# Editing a nanobody against muconolactone Delta-isomerase

The target is muconolactone Delta-isomerase from the Bacteroidota/Chlorobiota group.

Target sequence: MNCIQAILTIDIDNLPANFQEIIKEEQAKIAQWKEEGILENFFLRQSKNGAVIIFKNVSQEQVETHMTTLPLYPLRKSIEYFPLIKQF

Starting nanobody, numbered sequentially along the chain: QVQLVESGGGVVQPGRSLRLSCAASGFTSDVGVMGWYRQAPGKQRELVASILLNGGVTNYADSVKGRFTISRDNSKNTMYLQMNSLKPEDTAVYYCAKADHFWNALNMDYWGQGTQVTVSS

The predicted pose of the binder on its target:
Amino acid sequence: MNCIQAILTIDIDNLPANFQEIIKEEQAKIAQWKEEGILENFFLRQSKNGAVIIFKNVSQEQVETHMTTLPLYPLRKSIEYFPLIKQF
Amino acid sequence: QVQLVESGGGVVQPGRSLRLSCAASGFTSDVGVMGWYRQAPGKQRELVASILLNGGVTNYADSVKGRFTISRDNSKNTMYLQMNSLKPEDTAVYYCAKADHFWNALNMDYWGQGTQVTVSS
């Protein structure tokens, strides 16, 4: 199965005062992707400043578009994309 | 092992003040979020105040805004809640909580045992 890994890093030193509302909306978006069948896995990074999101059934161009809809997207330091071939 | 221990609760008259303390041990964390929650008998636990460990951004429930102040002593791993102008409606068990990842700010990872605050005439 072909997947796209998105590695998200957030600028946690500059989170806004309404960050709890932003997190609520972010969690809702992640849940929507699971309902739509495009979310393979979601991980919080042990660096505590981001996430790893594994997408399925979508192209990298579509993943890049989906990532722009995240409420935390404006606070990103970086997003790295890696096409993957799932073995197990 | 991560441990959060509250102190400073008690019985006070309306209009008086209390200061709660939360001592954290078993971790050295300069990231994440800490907060105070309270639970009155028969009610759901509710957020009172929170503080981001990065940058010190604070948030307050509307019912306590202007009366309560959350703060942190970075050198002591201690969080405080200054509660001024206390009302009978503030009567609850107060819990300190922490999440190591800001993502979990709505669903904290670690909780203290709670300290009782009773405001009665």

All structures and binding effects here are computed predictions, not experimental measurements.

## Variant 1: S50G and F102S

With S50G in CDR2 and F102S in CDR3, the nanobody ranks far worse than the start, which remains the running best. Binder S50 originally hydrogen-bonds to target Q20, while F102 sits in a largely hydrophobic patch formed by target I10, I12, L15, I23, N49 and L72. The variant cannot be placed reliably on the target, and removing either the hydroxyl or the ring could be responsible.

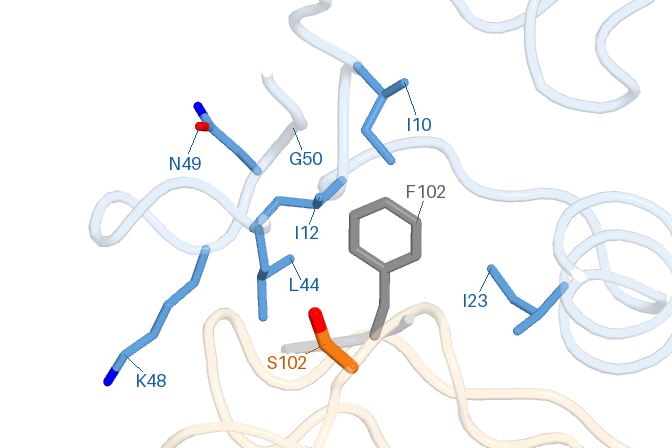
F102S, with the old side chain gray, the new one orange, and target residues including I10, I12 and I23 blue. In every panel, a dashed line is a polar contact in that particular model; the discussion ignores those that don't recur across predictions.

## Variant 2: L52Y and A105K

L52Y in CDR2 and A105K in CDR3 are predicted to weaken binding greatly and are dropped. Both original side chains touch target F19, and binder L52 also meets target L15. No dependable complex emerges, but a bulky phenol or a long, charged lysine could plausibly crowd this nonpolar surface.

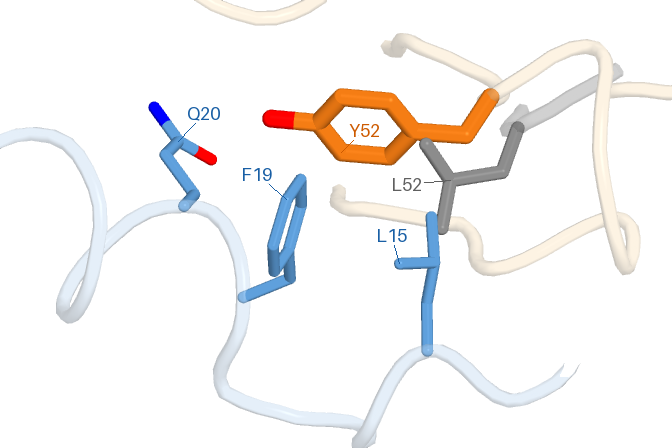
L52Y beside target L15, F19 and Q20.

## Variant 3: L106V

L106V in CDR3 ranks about the same as the start and is not kept. Leucine touches target Q20, I23 and K24, whereas the shorter valine reaches only I23 and K24. Binder L47 and A105 gain contact with target Q20, which may offset the loss.

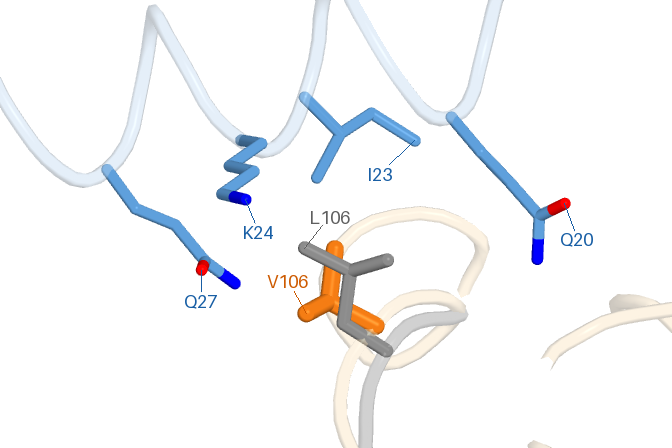
L106V with target Q20, I23, K24 and Q27.

## Variant 4: F102Y and W103P

The CDR3 pair F102Y and W103P is expected to hurt severely, so the start stays in place. Binder W103 lies against target E26, Q27, I30, F42 and L44, and its backbone hydrogen-bonds to Q27. Proline removes the indole and backbone NH, while tyrosine at 102 brings a hydroxyl to a hydrophobic patch. Either could matter, but the variant's position is too uncertain to tell.

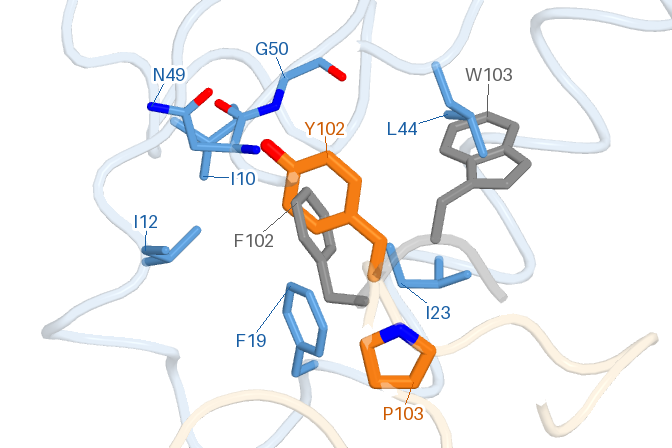
F102Y and W103P near target I10, I12, I23 and L44.

## Variant 5: H101D and F102W

A nanobody carrying H101D and F102W in CDR3 is predicted to bind far worse and is set aside. Binder H101 touches target L44 and K48 and hydrogen-bonds to the backbone of target G50. Aspartate might lose that bond, or tryptophan might overfill the phenylalanine's site. There is no trustworthy bound structure to check either idea.

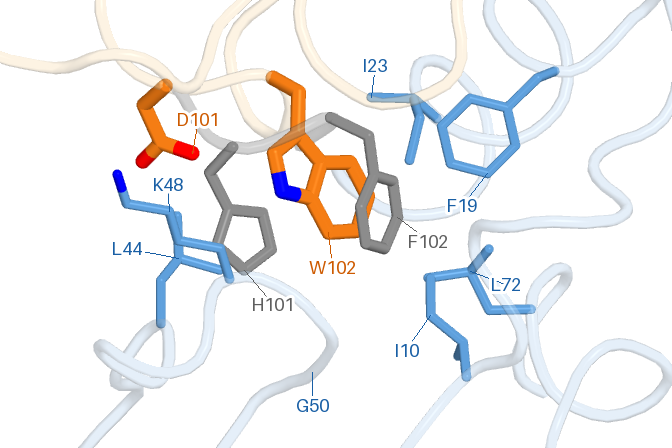
H101D and F102W among target I23, L44, K48 and G50.

## Variant 6: T58A and H101N

T58A in CDR2 with H101N in CDR3 ranks better and becomes the running best. Binder T58 has no consistent target contact, and A58 only grazes target A17. Binder N101 still meets target K48 but gives up L44 and the bond to G50. The bond from binder N59 to target Q20 also goes, as does the contact from binder F102 to target N49. These changes, mostly losses, do not explain the gain.

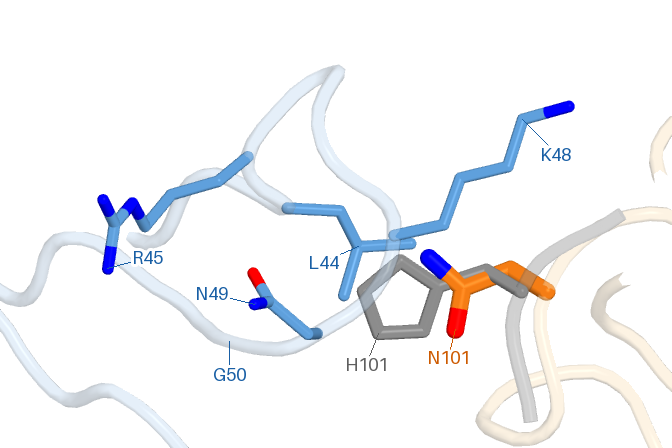
H101N alongside target L44, K48 and G50.

## Variant 7: W103M

On its own, W103M in CDR3 is predicted to weaken binding sharply, and tryptophan stays. Methionine keeps the backbone bond to target Q27 and the contact with L44, but exchanges target E26, I30 and F42 for I23, G50 and L72. A flexible hydrophobic chain apparently cannot stand in for a broad, flat ring here.

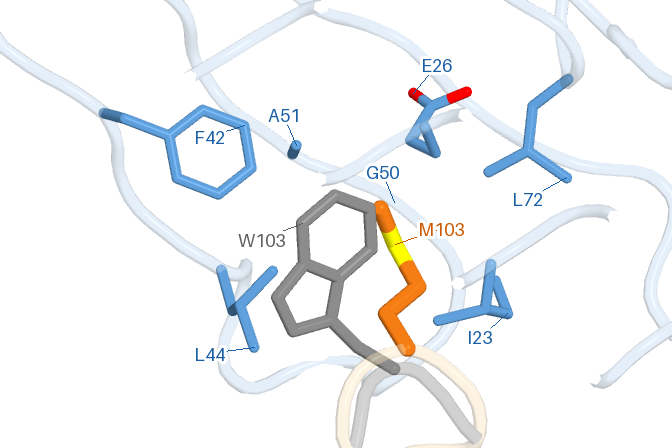
W103M amid target I23, E26, F42, L44 and L72.

## Variant 8: L106V

Made alongside A58 and N101, the CDR3 edit L106V is expected to help and joins the running best. Valine retains target I23 and K24 and trades Q20 for Q27. The same edit is neutral in variant 3, where valine does not reach target Q27, so its value seems to depend on the rest of the binder.

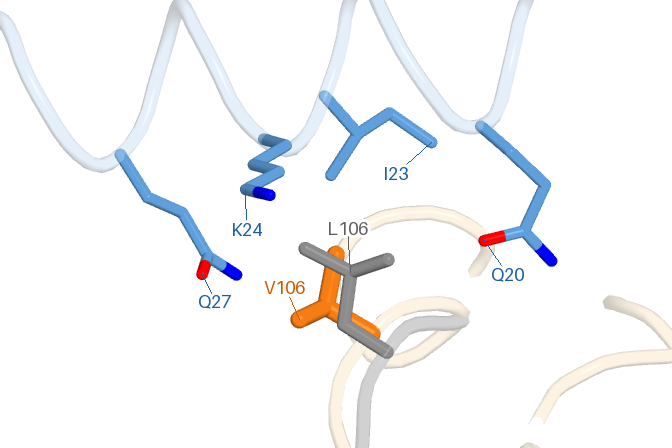
L106V next to target Q20, I23, K24 and Q27.

## Variant 9: V31I and W103G

Combining V31I in CDR1 with W103G in CDR3 gives a variant that ranks far worse and is discarded. Binder V31 touches target K48 beforehand, but the new contacts cannot be assigned reliably. Given variant 7, the likelier cause is glycine, which strips the ring from target E26, F42 and L44 and may loosen the loop.

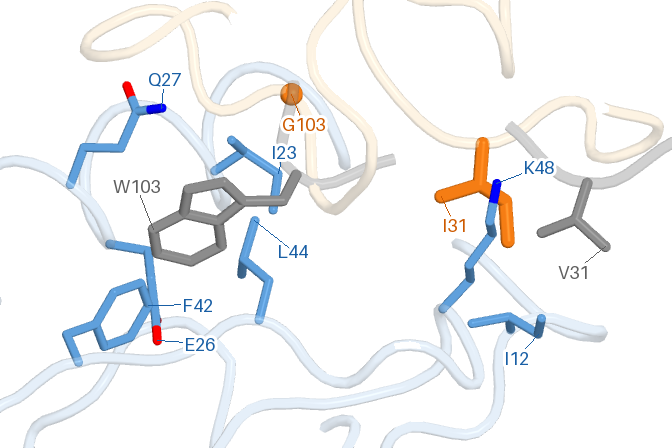
V31I and W103G with target E26, F42, L44 and K48.

## Variant 10: W103Y and N104R

Together, W103Y and N104R in CDR3 are predicted to strengthen binding, and both carry forward. Tyrosine loses target I30 but preserves contact with E26, Q27, F42 and L44, along with the backbone bond to Q27. Binder R104 rests against target L44, which asparagine only brushes. The smaller ring seems to fill tryptophan's role while arginine's long stem adds contact, though their contributions are not separated.

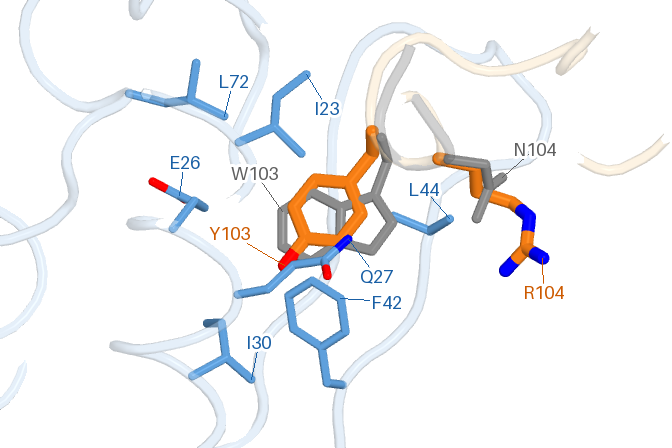
W103Y and N104R beside target E26, Q27, I30, F42 and L44.

## Variant 11: N101H and V106L

The CDR3 reversions N101H and V106L are expected to hurt, so N101 and V106 remain. Histidine recovers target L44 and the bond to the backbone of target G50, and leucine recovers target Q20. Binder F102 and A105 also pick up target N49 and Q20, respectively. The fuller interface does not explain the decline, although the result agrees with variants 6 and 8.

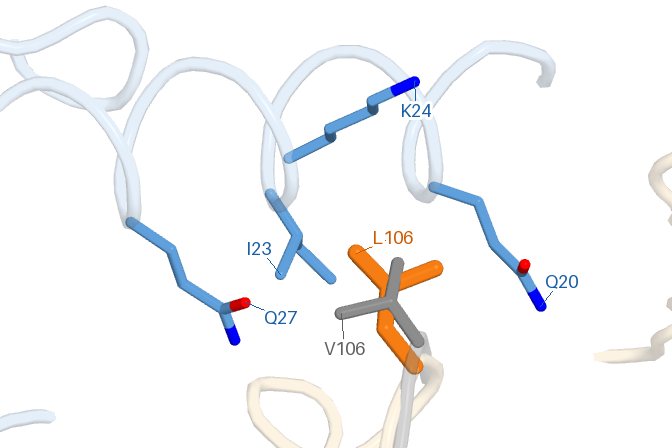
V106L near target Q20, I23, K24 and Q27.

## Variant 12: V57M and D100E

Predicted binding is essentially unchanged by V57M in CDR2 and D100E in CDR3, and neither is adopted. Methionine adds target P16 to valine's A17 and F19, while either acid at binder position 100 only skims target K48. New contacts from binder N54 to target I12 and from binder F102 to target N49 bring no evident net benefit.

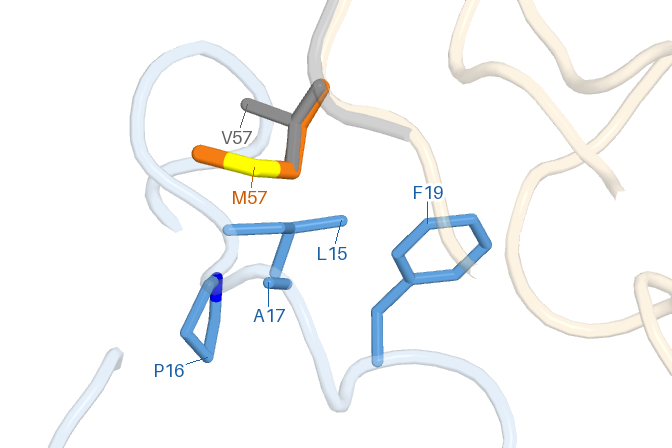
V57M with target L15, P16, A17 and F19.

## Variant 13: F102V

F102V in CDR3 ranks level with the running best, which keeps phenylalanine. Valine holds target L15 and I23 but no longer reaches I10, I12 or L72. Binder N101 loses target K48, and binder Y103 shifts its packing from target Q27 to G50. The contacts do not show why these losses cost so little, but a smaller hydrophobic side chain appears sufficient in this background.

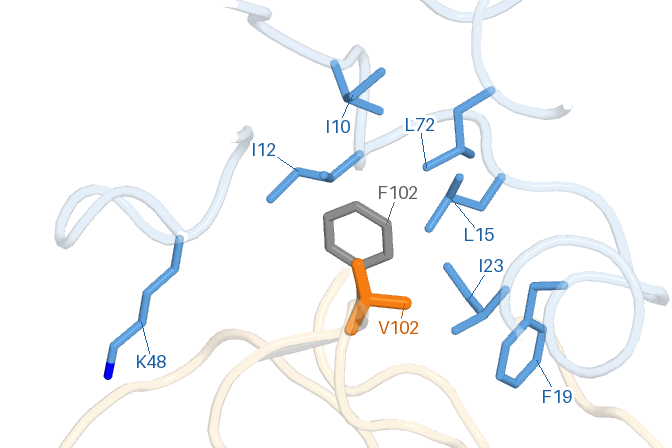
F102V among target I10, I12, L15, I23 and L72.

## Variant 14: G55T and V57T

With G55T and V57T in CDR2, the nanobody is predicted to bind better and becomes the running best. Binder T55 meets target D13, where glycine has no lasting contact. Binder T57 keeps target A17 and releases F19. Small polar side chains may suit this target loop, with its aspartate and backbone groups, but neither edit can be credited alone.

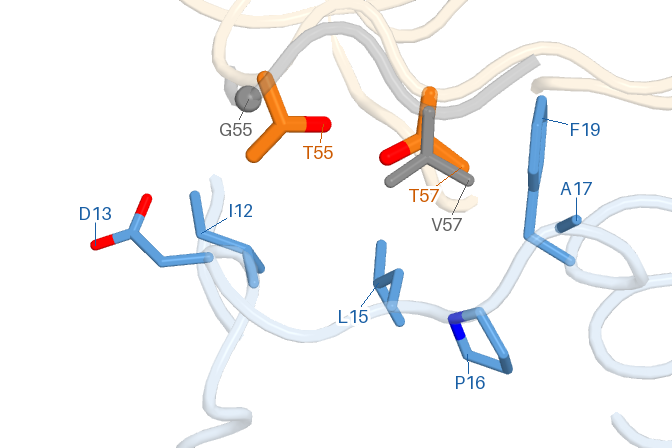
G55T and V57T along target D13, A17 and F19.

## Variant 15: T55S

T55S in CDR2 is expected to make little difference, and threonine is retained. Without the methyl group, serine makes only marginal contact with target D13. Close contact there therefore seems unlikely to account for the whole gain in variant 14.

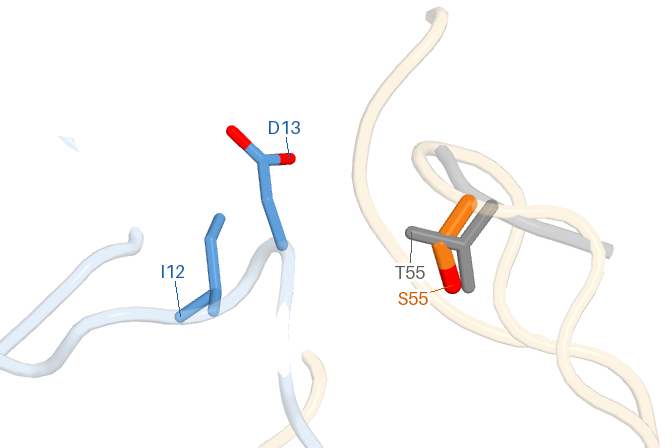
T55S beside target I12 and D13.

## Variant 16: V31I and R104Q

V31I in CDR1 plus R104Q in CDR3 is predicted to weaken binding and is not kept. Isoleucine firms up valine's faint contacts with target I12 and K48, and glutamine touches target L44 as arginine does. The contacts offer no clear cause, though arginine's charge or length may matter.

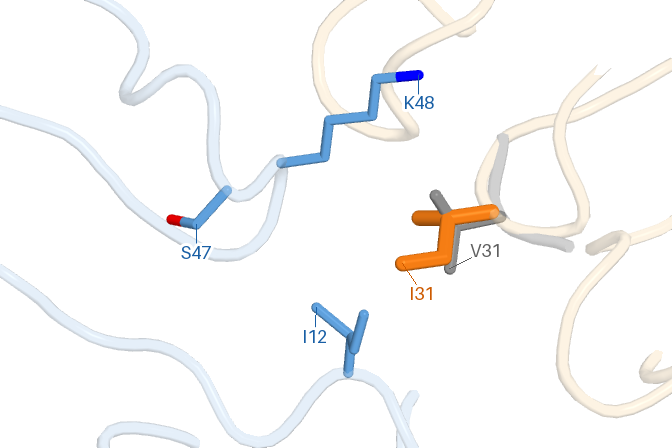
V31I with target I12, S47 and K48.

## Variant 17: T57F and N107L

The variant with T57F in CDR2 and N107L in CDR3 ranks far worse and is dropped. In the running best, binder T57 touches target A17 and binder N107 hydrogen-bonds to target Q27. Leucine's side chain cannot make that bond, and phenylalanine may be too bulky beside the target loop. Both ideas are tentative because no convincing binding arrangement is found.

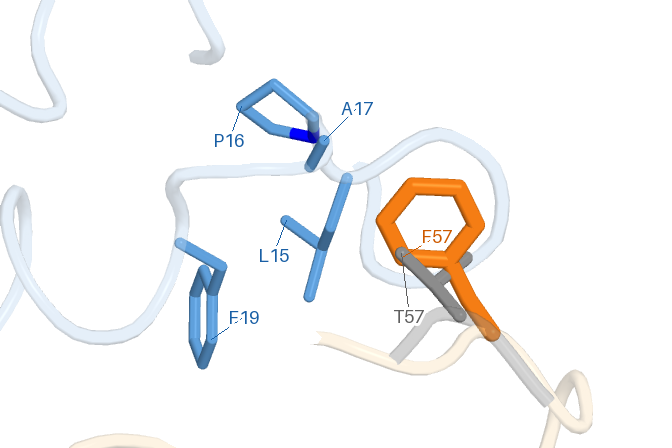
T57F near target L15, P16, A17 and F19.

## Variant 18: V31I and T55S

Pairing V31I in CDR1 with T55S in CDR2 leaves predicted binding about the same, and the running best stands. Binder I31 settles against target K48, which valine only grazes, while S55 eases away from target D13. Since T55S alone is neutral, V31I looks neutral too, pointing to R104Q as the likelier liability in variant 16.

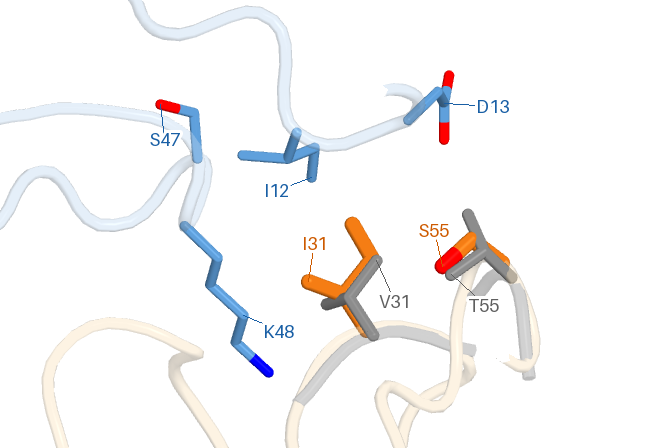
V31I and T55S alongside target I12, D13, S47 and K48.

## Variant 19: L52I and Y103Q

L52I in CDR2 and Y103Q in CDR3 are together expected to hurt, and neither carries forward. Isoleucine keeps leucine's contacts with target L15 and F19. Glutamine holds target L44 but loses E26, F42 and the bond to Q27, instead touching target G50 and bonding to its backbone. The resemblance to W103M suggests that losing the ring is the main cost.

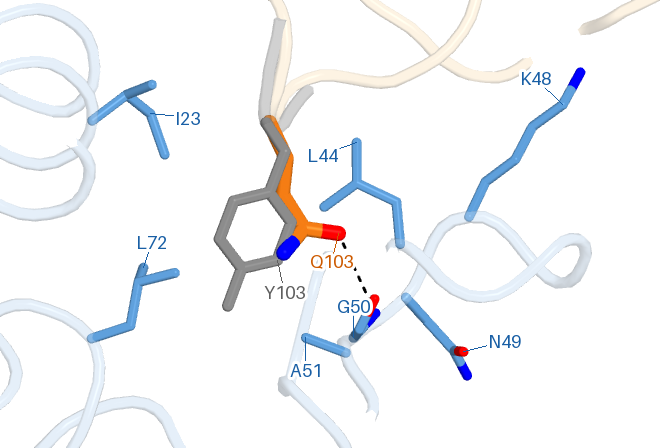
Y103Q amid target I23, L44, G50 and L72.

## The overall best design

Variant 14 is the overall best and ranks far better than the start. It carries G55T, V57T, T58A, H101N, W103Y, N104R and L106V.

Final nanobody: QVQLVESGGGVVQPGRSLRLSCAASGFTSDVGVMGWYRQAPGKQRELVASILLNTGTANYADSVKGRFTISRDNSKNTMYLQMNSLKPEDTAVYYCAKADNFYRAVNMDYWGQGTQVTVSS

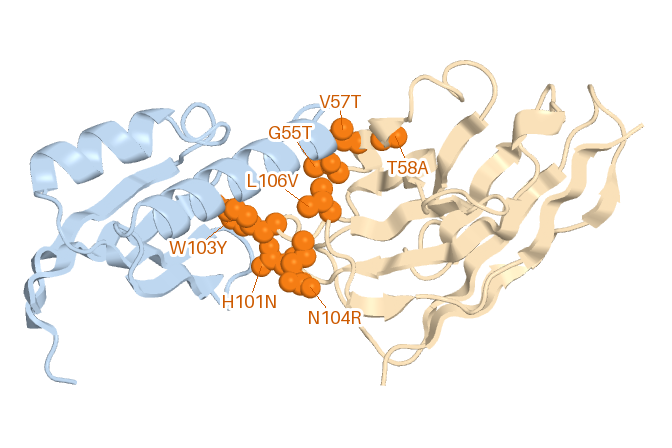
The whole final complex, with the target pale blue, the binder pale orange, and side chains that differ from the start as orange spheres.

## What this target wants from a binder

The predictions most clearly favor an aromatic ring at binder position 103, lying against target E26, F42 and L44, with a backbone hydrogen bond to Q27. Tryptophan and tyrosine both serve. Methionine ranks far worse, and every pair containing glycine, proline or glutamine there also loses ground.

At binder position 102, they favor a nonpolar side chain facing target L15 and I23, either phenylalanine or valine. Serine, tyrosine and tryptophan appear only in pairs that rank far worse. The preferred CDR3 also places N101 by target K48, R104 on target L44, V106 against target I23 and K24, and N107 within hydrogen-bonding reach of target Q27.

In CDR2, the favored design covers target L15 and F19 with the aliphatic L52 and surrounds it with modest polar side chains. Binder S50 bonds to target Q20, N54 to target D13 and the I12 backbone, and N59 to the backbone of target A17. Threonine or serine suits binder position 55, and threonine suits 57.

The predictions argue against losing the ring at binder position 103. More tentatively, since the evidence comes from paired edits, they disfavor large side chains at 52 and 105, phenylalanine at 57, and removal of the hydrogen-bonding groups at 50 and 107. Extra contacts alone are a poor guide, as several variants add them with no gain in predicted binding.